Client: Which surface of the target does this nanobody cover?

Consultant: A largely hydrophobic helical face and its neighbouring loops and strand, on a winged helix-turn-helix domain-containing protein from Eubacteriales. The structures and binding verdicts here are all computed, with no experiment behind them.

Client: The target is MTHHEFAVLAYLARHPGWVFSASQIYEAVWDRDGEHCGTAVASVISQIRRKLTPDTPKGGYIRTVLGSGYKFESVI

The starting nanobody is QVQLVESGGGLVQAGGSLRLSCAASGSVRDIIVAGWYRQAPGKQREVVATSTSGGGTDYADSVKGRFTISRDNDKNTVDLQMNNLKPEDTADYYCRALILGRSGRVDLYWGQGTQVTVSS

Computed backbone of the complex, before any changes:
Amino acid sequence: MTHHEFAVLAYLARHPGWVFSASQIYEAVWDRDGEHCGTAVASVISQIRRKLTPDTPKGGYIRTVLGSGYKFESVI
Amino acid sequence: QVQLVESGGGLVQAGGSLRLSCAASGSVRDIIVAGWYRQAPGKQREVVATSTSGGGTDYADSVKGRFTISRDNDKNTVDLQMNNLKPEDTADYYCRALILGRSGRVDLYWGQGTQVTVSS
């Protein structure tokens, strides 16, 4: 798991159930302006999902909330 | 409450092997991701290897082919097998884990560290 993958996972997991936008995640982890960051964050989320729960149809620990962002679910 | 306890460090000659073990004690439901980190004197702490609950592993380029991370979910341990050790591997080695407790809380833990010294 890369540095950014771990940092995104840890950020979400410390606030279970909270929905964070792609820009909030990018700014928290990359420590810079999150404008136009959606592809970078989505790519990292995809890698985290594959590495944590590759065979889970519901997305495992990290869930997408359409139109809002991503959240961590402790119950899978 | 969860604690990480490292063991297995010591003094070894170059070319030798050591096995580090990290045991998670307490109310552990899942070790979501665990890793071994190291810090040499005067240097920044760096990632050595990571292991995810899905079975994925990653290694620093400097240790690929020489180090192997493994986990035992029955014992809640994460081990680092270190082969063909070099003097540049000399460091304090730390276990880090993101752990889901049985309460449903997720926290990040560090172990106390174990010293590895590789003599030439």

Consultant: We number each chain sequentially, without an antibody scheme. Changes are always in the binder, and each mutant is compared with the baseline, the best design so far, replacing it only if better.

Client: Assume serine in place of Asp30, which hydrogen-bonds to target Tyr61, and glycine in place of Val106, which rests on target Ala13 and Phe72. Is binding predicted to drop?

Consultant: No, it's predicted to rise, and this becomes the baseline. Ser30 only grazes Tyr61, but Gly106 makes backbone-to-backbone hydrogen bonds with target Ala13 and Arg14, and binder Leu98 gains target Phe6 and Ala10. Losing a side chain probably lets CDR3 settle closer, though neither change is tested alone.

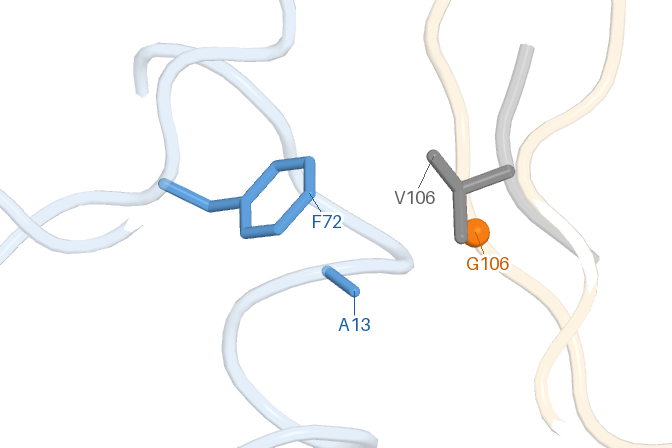
Glycine in place of Val106 by target Ala13 and Phe72, with the old side chain gray, the new residue orange and the target blue. Here and below, any dashes link polar atoms that lie close in one sampled model; the text follows the consensus of the predictions, so the two can differ.

Client: How does recognition change with alanine in place of Ser30, glycine in place of Arg105 and proline in place of Leu108? Arg105 lies against target Arg14 and Pro16, Leu108 against Phe6 and Ala10.

Consultant: Predicted recognition is about unchanged, so the baseline stays. Gly105 makes little contact and Pro108 keeps only Phe6, while binder Arg29 trades target Ser74 for Ile76. Arg105 appears dispensable in this combination.

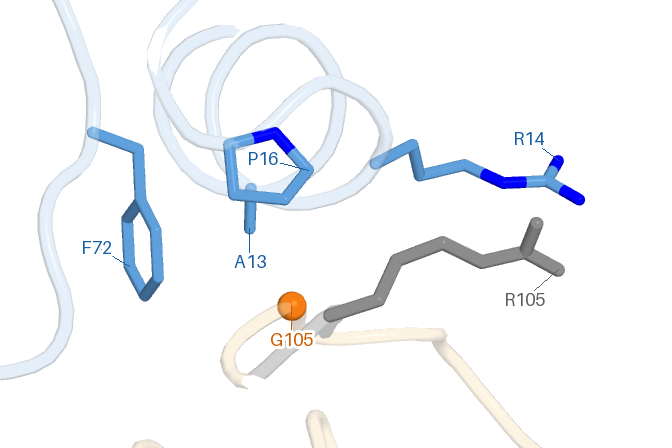
Glycine in place of Arg105, with target Ala13, Arg14, Pro16 and Phe72.

Client: Should I prioritize glutamate in place of Thr52 with glutamine in place of Gly106? Thr52, in CDR2, touches target Lys51 and Leu52 and hydrogen-bonds to the Lys51 backbone.

Consultant: No, predicted binding falls sharply, and no reliable binding arrangement emerges. Both changes lengthen residues lying against the target's backbone, so either could be crowding it.

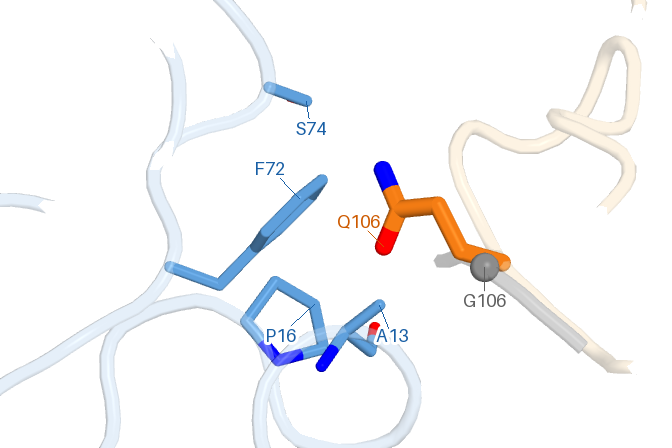
Glutamine in place of Gly106, overlaid on the baseline pose, with target Ala13, Pro16, Phe72 and Ser74.

Client: Assume phenylalanine in place of Val33, which contacts target Met1 and Phe6, and leucine in place of Gly106. Is binding predicted to drop?

Consultant: Yes, steeply, and the binder can't be placed with confidence. Extra hydrophobic bulk may simply not fit at one or both sites.

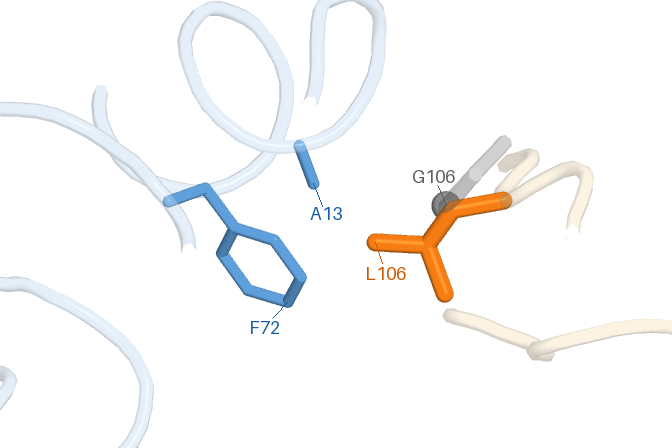
Leucine in place of Gly106, near target Ala13 and Phe72.

Client: How does leucine in place of Gly106 affect recognition when paired with asparagine in place of Asp58, which hydrogen-bonds to the backbone of target Met1?

Consultant: Predicted recognition worsens greatly, again without a dependable pose. The shared leucine is the natural suspect, since it could obstruct the backbone pairing.

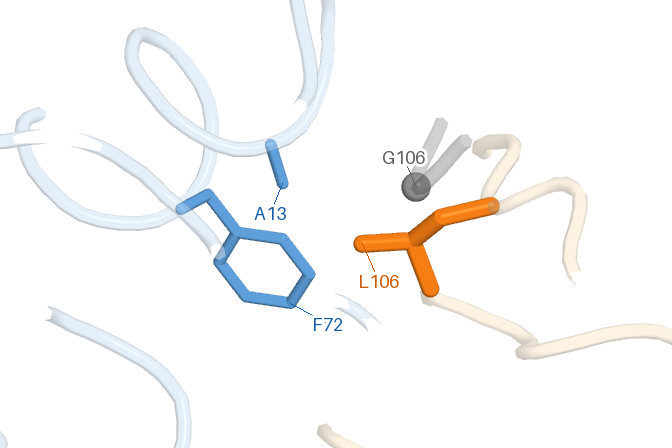
Target Ala13 and Phe72 beside leucine in place of Gly106.

Client: Should I prioritize leucine in place of Gly54, valine in place of Leu98 and phenylalanine in place of Gly104? Gly54 pairs with the backbone of target Leu52, Leu98 spans target Phe6, Leu9, Ala10 and Ala13, and Gly104 skims Pro16, Phe72 and Ser74.

Consultant: No, predicted binding falls. The new leucine meets target Thr53, but the backbone pairing goes, as does binder Ser53's hydrogen bond. Val98 reaches only Phe6 and Leu9. Phe104's contacts with target Ser74 and Val75 apparently don't compensate.

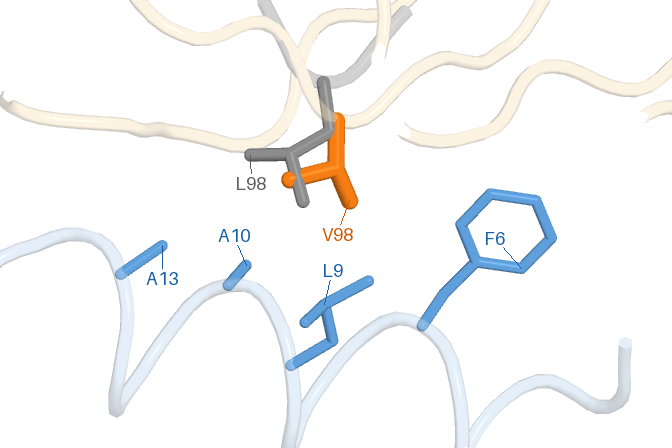
Valine in place of Leu98, with target Phe6, Leu9, Ala10 and Ala13.

Client: Assume glutamine in place of the lightly engaged Gly104 and serine in place of the backbone-bonded Gly106. Is binding predicted to drop?

Consultant: Yes, heavily, with no convincing pose. Serine is small, so this loop may depend on glycine's flexibility as well as its size, although Gln104 could share the blame.

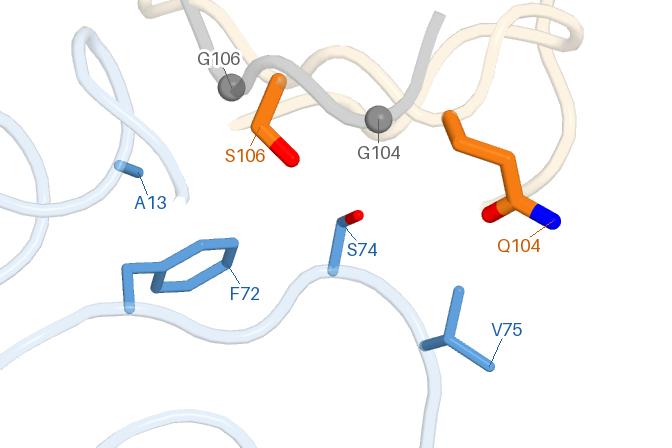
Serine in place of Gly106 and glutamine in place of Gly104, with target Ala13, Phe72, Ser74 and Val75.

Client: How does recognition change with tyrosine in place of Gly54, at the CDR2 backbone pairing, and methionine in place of Leu98, on the hydrophobic helix?

Consultant: It's predicted to worsen. Tyr54 leans on target Leu52 and Pro54 without the pairing. Met98 keeps Leu9 and Ala10 but misses Phe6 and Ala13, and Gly106 loses its bond to target Arg14. Branched leucine may fill this patch better.

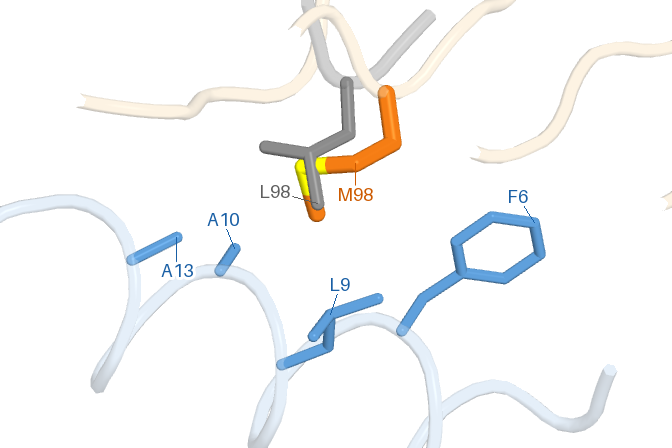
Methionine in place of Leu98, with target Phe6, Leu9, Ala10 and Ala13.

Client: Should I prioritize phenylalanine in place of Val33, tryptophan in place of Thr52 and histidine in place of Leu98? Together those cover the target's Met1, Lys51, Leu52 and the Phe6 helix.

Consultant: No, predicted binding falls drastically and no trustworthy complex forms. Rings at these close-fitting sites probably overfill the interface, and histidine brings polarity to a hydrophobic patch.

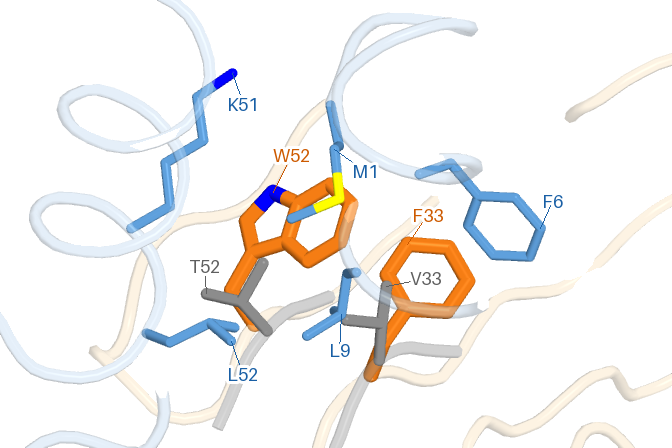
Tryptophan in place of Thr52 and phenylalanine in place of Val33, with target Met1, Phe6, Leu9, Lys51 and Leu52.

Client: Assume glutamine in place of Thr52, methionine in place of Leu98 and tyrosine in place of Gly104, which sit by target Lys51, Phe6 and Ser74 respectively. Is binding predicted to drop?

Consultant: Yes, a long way. Gln52 still touches target Lys51 and Leu52 but lacks the hydrogen bond, and Met98 again covers less helix. Tyr104 reaches target Ser74 and Val75, while binder Arg29 loses Ser74. Threonine's short reach seems suited to bonding with nearby backbone.

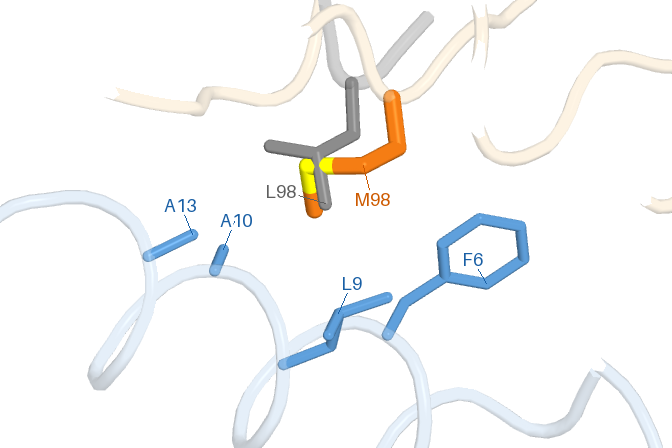
Target Phe6, Leu9, Ala10 and Ala13 around methionine in place of Leu98.

Client: How does recognition change with glycine in place of Arg96, which lies on target Phe6, and serine in place of Arg105, by target Arg14 and Pro16?

Consultant: Predicted recognition is much worse. Gly96 hardly reaches Phe6 and Ser105 keeps only Pro16, though binder Asp107 gains a salt bridge to Arg14. Since an earlier mutant tolerates losing Arg105, removing Arg96's long side chain from the aromatic ring is the likelier cost.

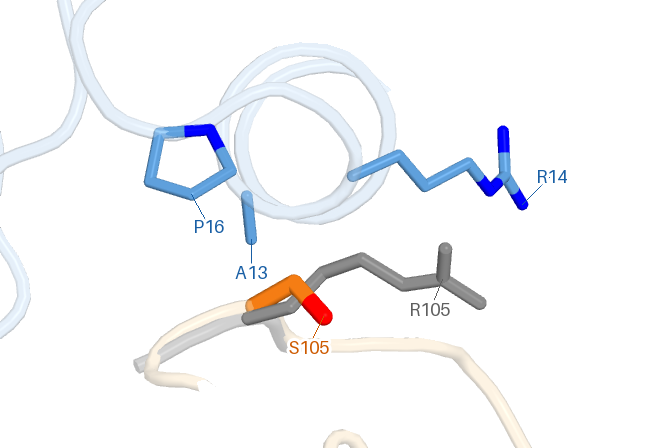
Serine in place of Arg105, with target Ala13, Arg14 and Pro16.

Client: Should I prioritize aspartate in place of Gly54, by the backbone of target Leu52, and glutamine in place of Gly104, near target Ser74?

Consultant: No, predicted binding falls substantially. Asp54 touches target Leu52 and Pro54 but forfeits the pairing. Gln104 hydrogen-bonds to Ser74 while binder Arg29 lets go of it, so that bond looks more like an exchange than a gain.

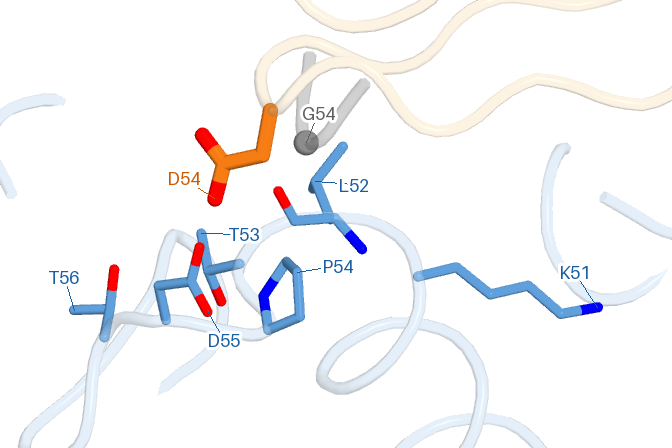
Aspartate in place of Gly54, with the target stretch from Lys51 to Thr56.

Client: Assume tryptophan in place of Arg29, which hydrogen-bonds to the backbone of target Ser74, and aspartate in place of Ser30, beside target Tyr61. Is binding predicted to drop?

Consultant: No, it's predicted to stay about level, and the baseline stands. Trp29 rests on target Ile76 and Asp30 regains its Tyr61 bond, while binder Ser53 loses its bond to target Leu52. This edge seems adaptable. Restoring Asp30 without evident cost also hints that Gly106 drives the earlier gain.

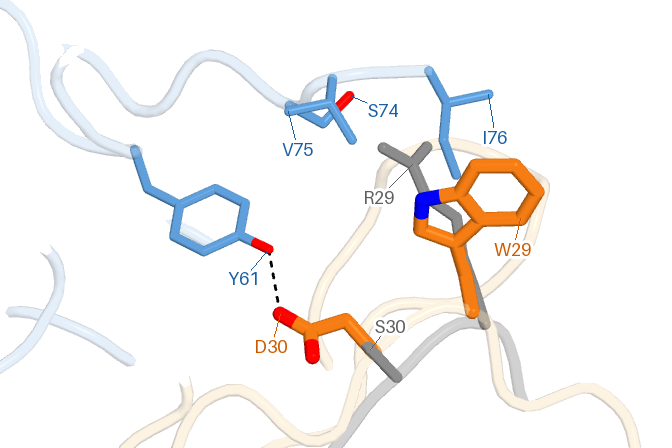
Tryptophan in place of Arg29 and aspartate in place of Ser30, with target Tyr61, Ser74, Val75 and Ile76.

Client: How does recognition change with phenylalanine in place of Thr50, which hydrogen-bonds to the backbone of target Met1, and tyrosine in place of Gly106, paired with target Ala13 and Arg14?

Consultant: It's predicted to worsen considerably, and the binder shifts. Phe50 contacts Met1 and Tyr106 contacts Ala13 and target Phe72, but their hydrogen bonds disappear, and binder Ile32 leaves target Leu52. The rings probably force the repositioning.

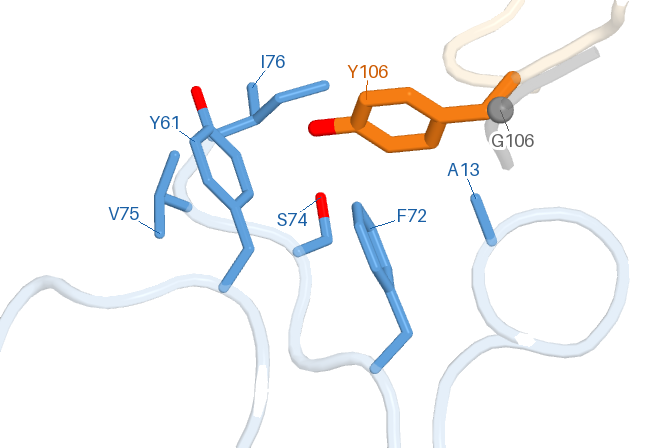
Tyrosine in place of Gly106, with target Ala13, Tyr61, Phe72, Ser74, Val75 and Ile76.

Client: Should I prioritize arginine in place of Gly54, alanine in place of Leu98 and asparagine in place of Arg105? Their present partners include target Leu52, Phe6 and Arg14 respectively.

Consultant: No, predicted binding falls sharply. Arg54 forms a salt bridge with target Asp55, but the backbone pairing is gone. Ala98 scarcely reaches target Phe6 and Leu9, and Asn105 keeps only Pro16. An exposed charge pair is probably a poor substitute for buried hydrophobic contact.

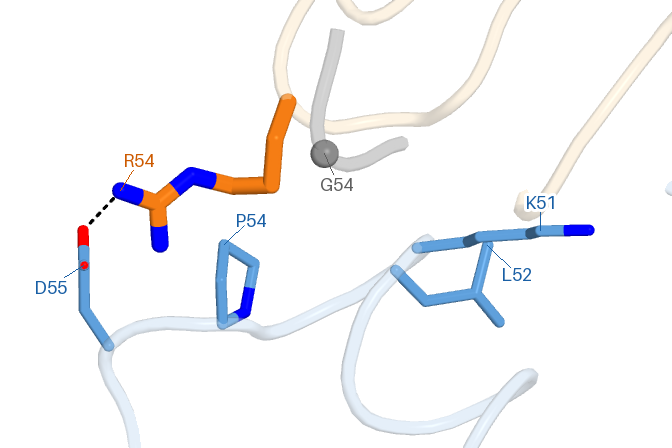
Arginine in place of Gly54, with target Lys51, Leu52, Pro54 and Asp55.

Client: Assume isoleucine in place of Val33, glycine in place of Asp58 and glutamate in place of Asp107. Val33 and Asp58 both meet target Met1, and Asp107 brushes target Arg14. Is binding predicted to drop?

Consultant: Yes, it's predicted to drop. Ile33 and Glu107 keep their predecessors' contacts, Gly58 has no lasting one, and binder Leu98 loses target Phe6. The larger isoleucine might nudge Leu98 aside, but the cause is unresolved.

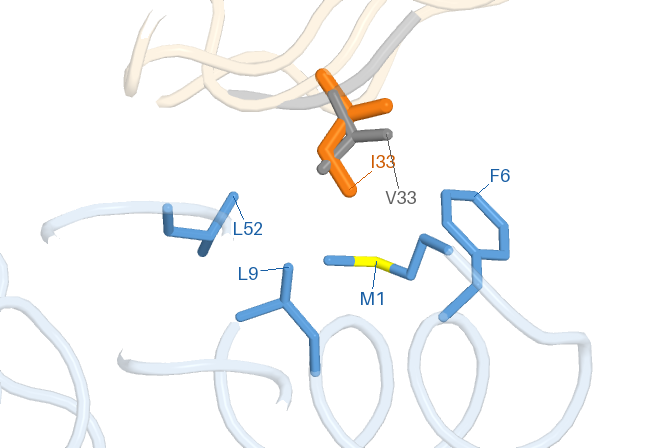
Isoleucine in place of Val33, with target Met1, Phe6, Leu9 and Leu52.

Client: How does recognition change with valine in place of Ile31, serine in place of Gly56 and glycine in place of Leu100? Only Leu100 has steady contacts, with target Phe72 and Ser74.

Consultant: Predicted recognition is far worse. Val31 remains uninvolved and Ser56 picks up target Lys51, but Gly100 holds nothing, and binder Arg29 loses Ser74. Losing leucine's cover over Phe72 is the most plausible cause.

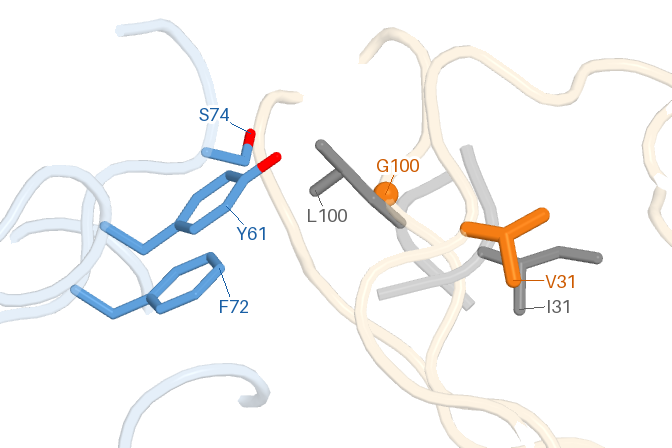
Glycine in place of Leu100 and valine in place of Ile31, with target Tyr61, Phe72 and Ser74.

Client: Should I prioritize lysine in place of Ser30, near target Tyr61, and lysine in place of Arg105, against target Arg14 and Pro16?

Consultant: No, predicted binding falls. Lys30 hydrogen-bonds to Tyr61 and Lys105 keeps both neighbours, though binder Ser53 loses its bond to target Leu52. The contacts don't clearly explain this result.

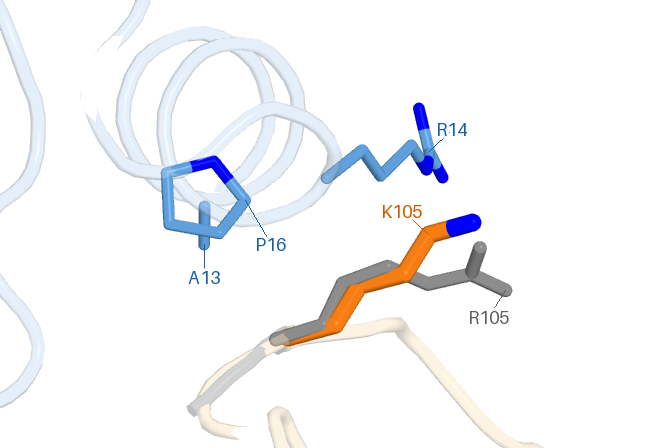
Lysine in place of Arg105, with target Ala13, Arg14 and Pro16.

Client: Assume serine in place of Thr50, serine in place of Asp58 and isoleucine in place of Leu108. The first two hydrogen-bond to the backbone of target Met1, and Leu108 covers target Phe6 and Ala10. Is binding predicted to drop?

Consultant: No, it's predicted to rise, making this the baseline. Both serines merely brush Met1, Ile108 keeps Phe6 and Ala10, and binder Ile32 regains target Tyr61. Removing a negative charge near target Glu5 may help, but other mutants lacking Asp58 fare worse, so no single change earns the credit.

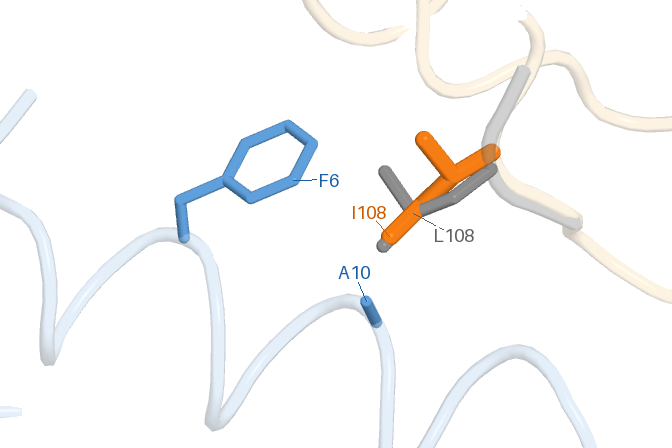
Isoleucine in place of Leu108, with target Phe6 and Ala10.

Client: Which design is best overall?

Consultant: That one, carrying Ser30, Ser50, Ser58, Gly106 and Ile108. Its modelled interface is confident, and its predicted binding is far better than the starting nanobody's.

Its sequence is QVQLVESGGGLVQAGGSLRLSCAASGSVRSIIVAGWYRQAPGKQREVVASSTSGGGTSYADSVKGRFTISRDNDKNTVDLQMNNLKPEDTADYYCRALILGRSGRGDIYWGQGTQVTVSS

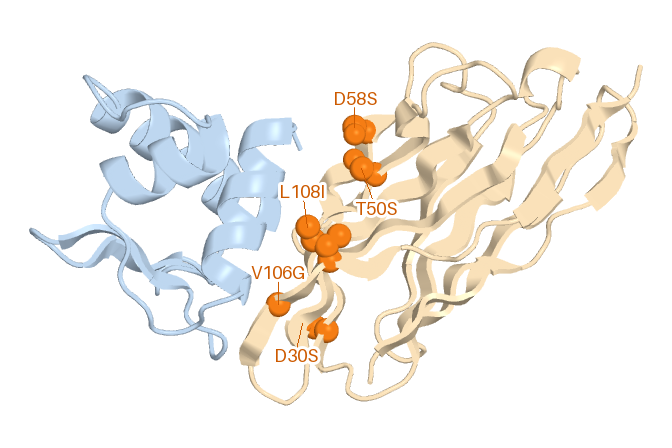
The final complex, with the target pale blue, the binder pale orange and side chains differing from the start as orange spheres.

Client: What does this target want from a binder?

Consultant: The predictions favor compact hydrophobic packing flanked by close backbone contact. In the binder, Leu98 and Ile108 cover the helix around target Phe6 and Ala10, with Val33 and the long Arg96 also against Phe6. Ile32 meets target Leu52, Tyr61 and Phe72, and Leu100 adds cover over Phe72.

On one flank, the binder's small Thr52, Ser53 and Gly54 hydrogen-bond to the backbone of target Lys51 and Leu52. On the other, Gly106 pairs with target Ala13 and Arg14. Binder positions 29, 30 and 105 accept some variation, and the best design has serines at 50 and 58.

Because changes always come in combination, individual roles remain inferences. Still, the predictions argue against replacing the glycines at 54, 104 or 106, enlarging Val33 or Thr52, and stripping the side chains from 96, 98 or 100, even for a new salt bridge elsewhere.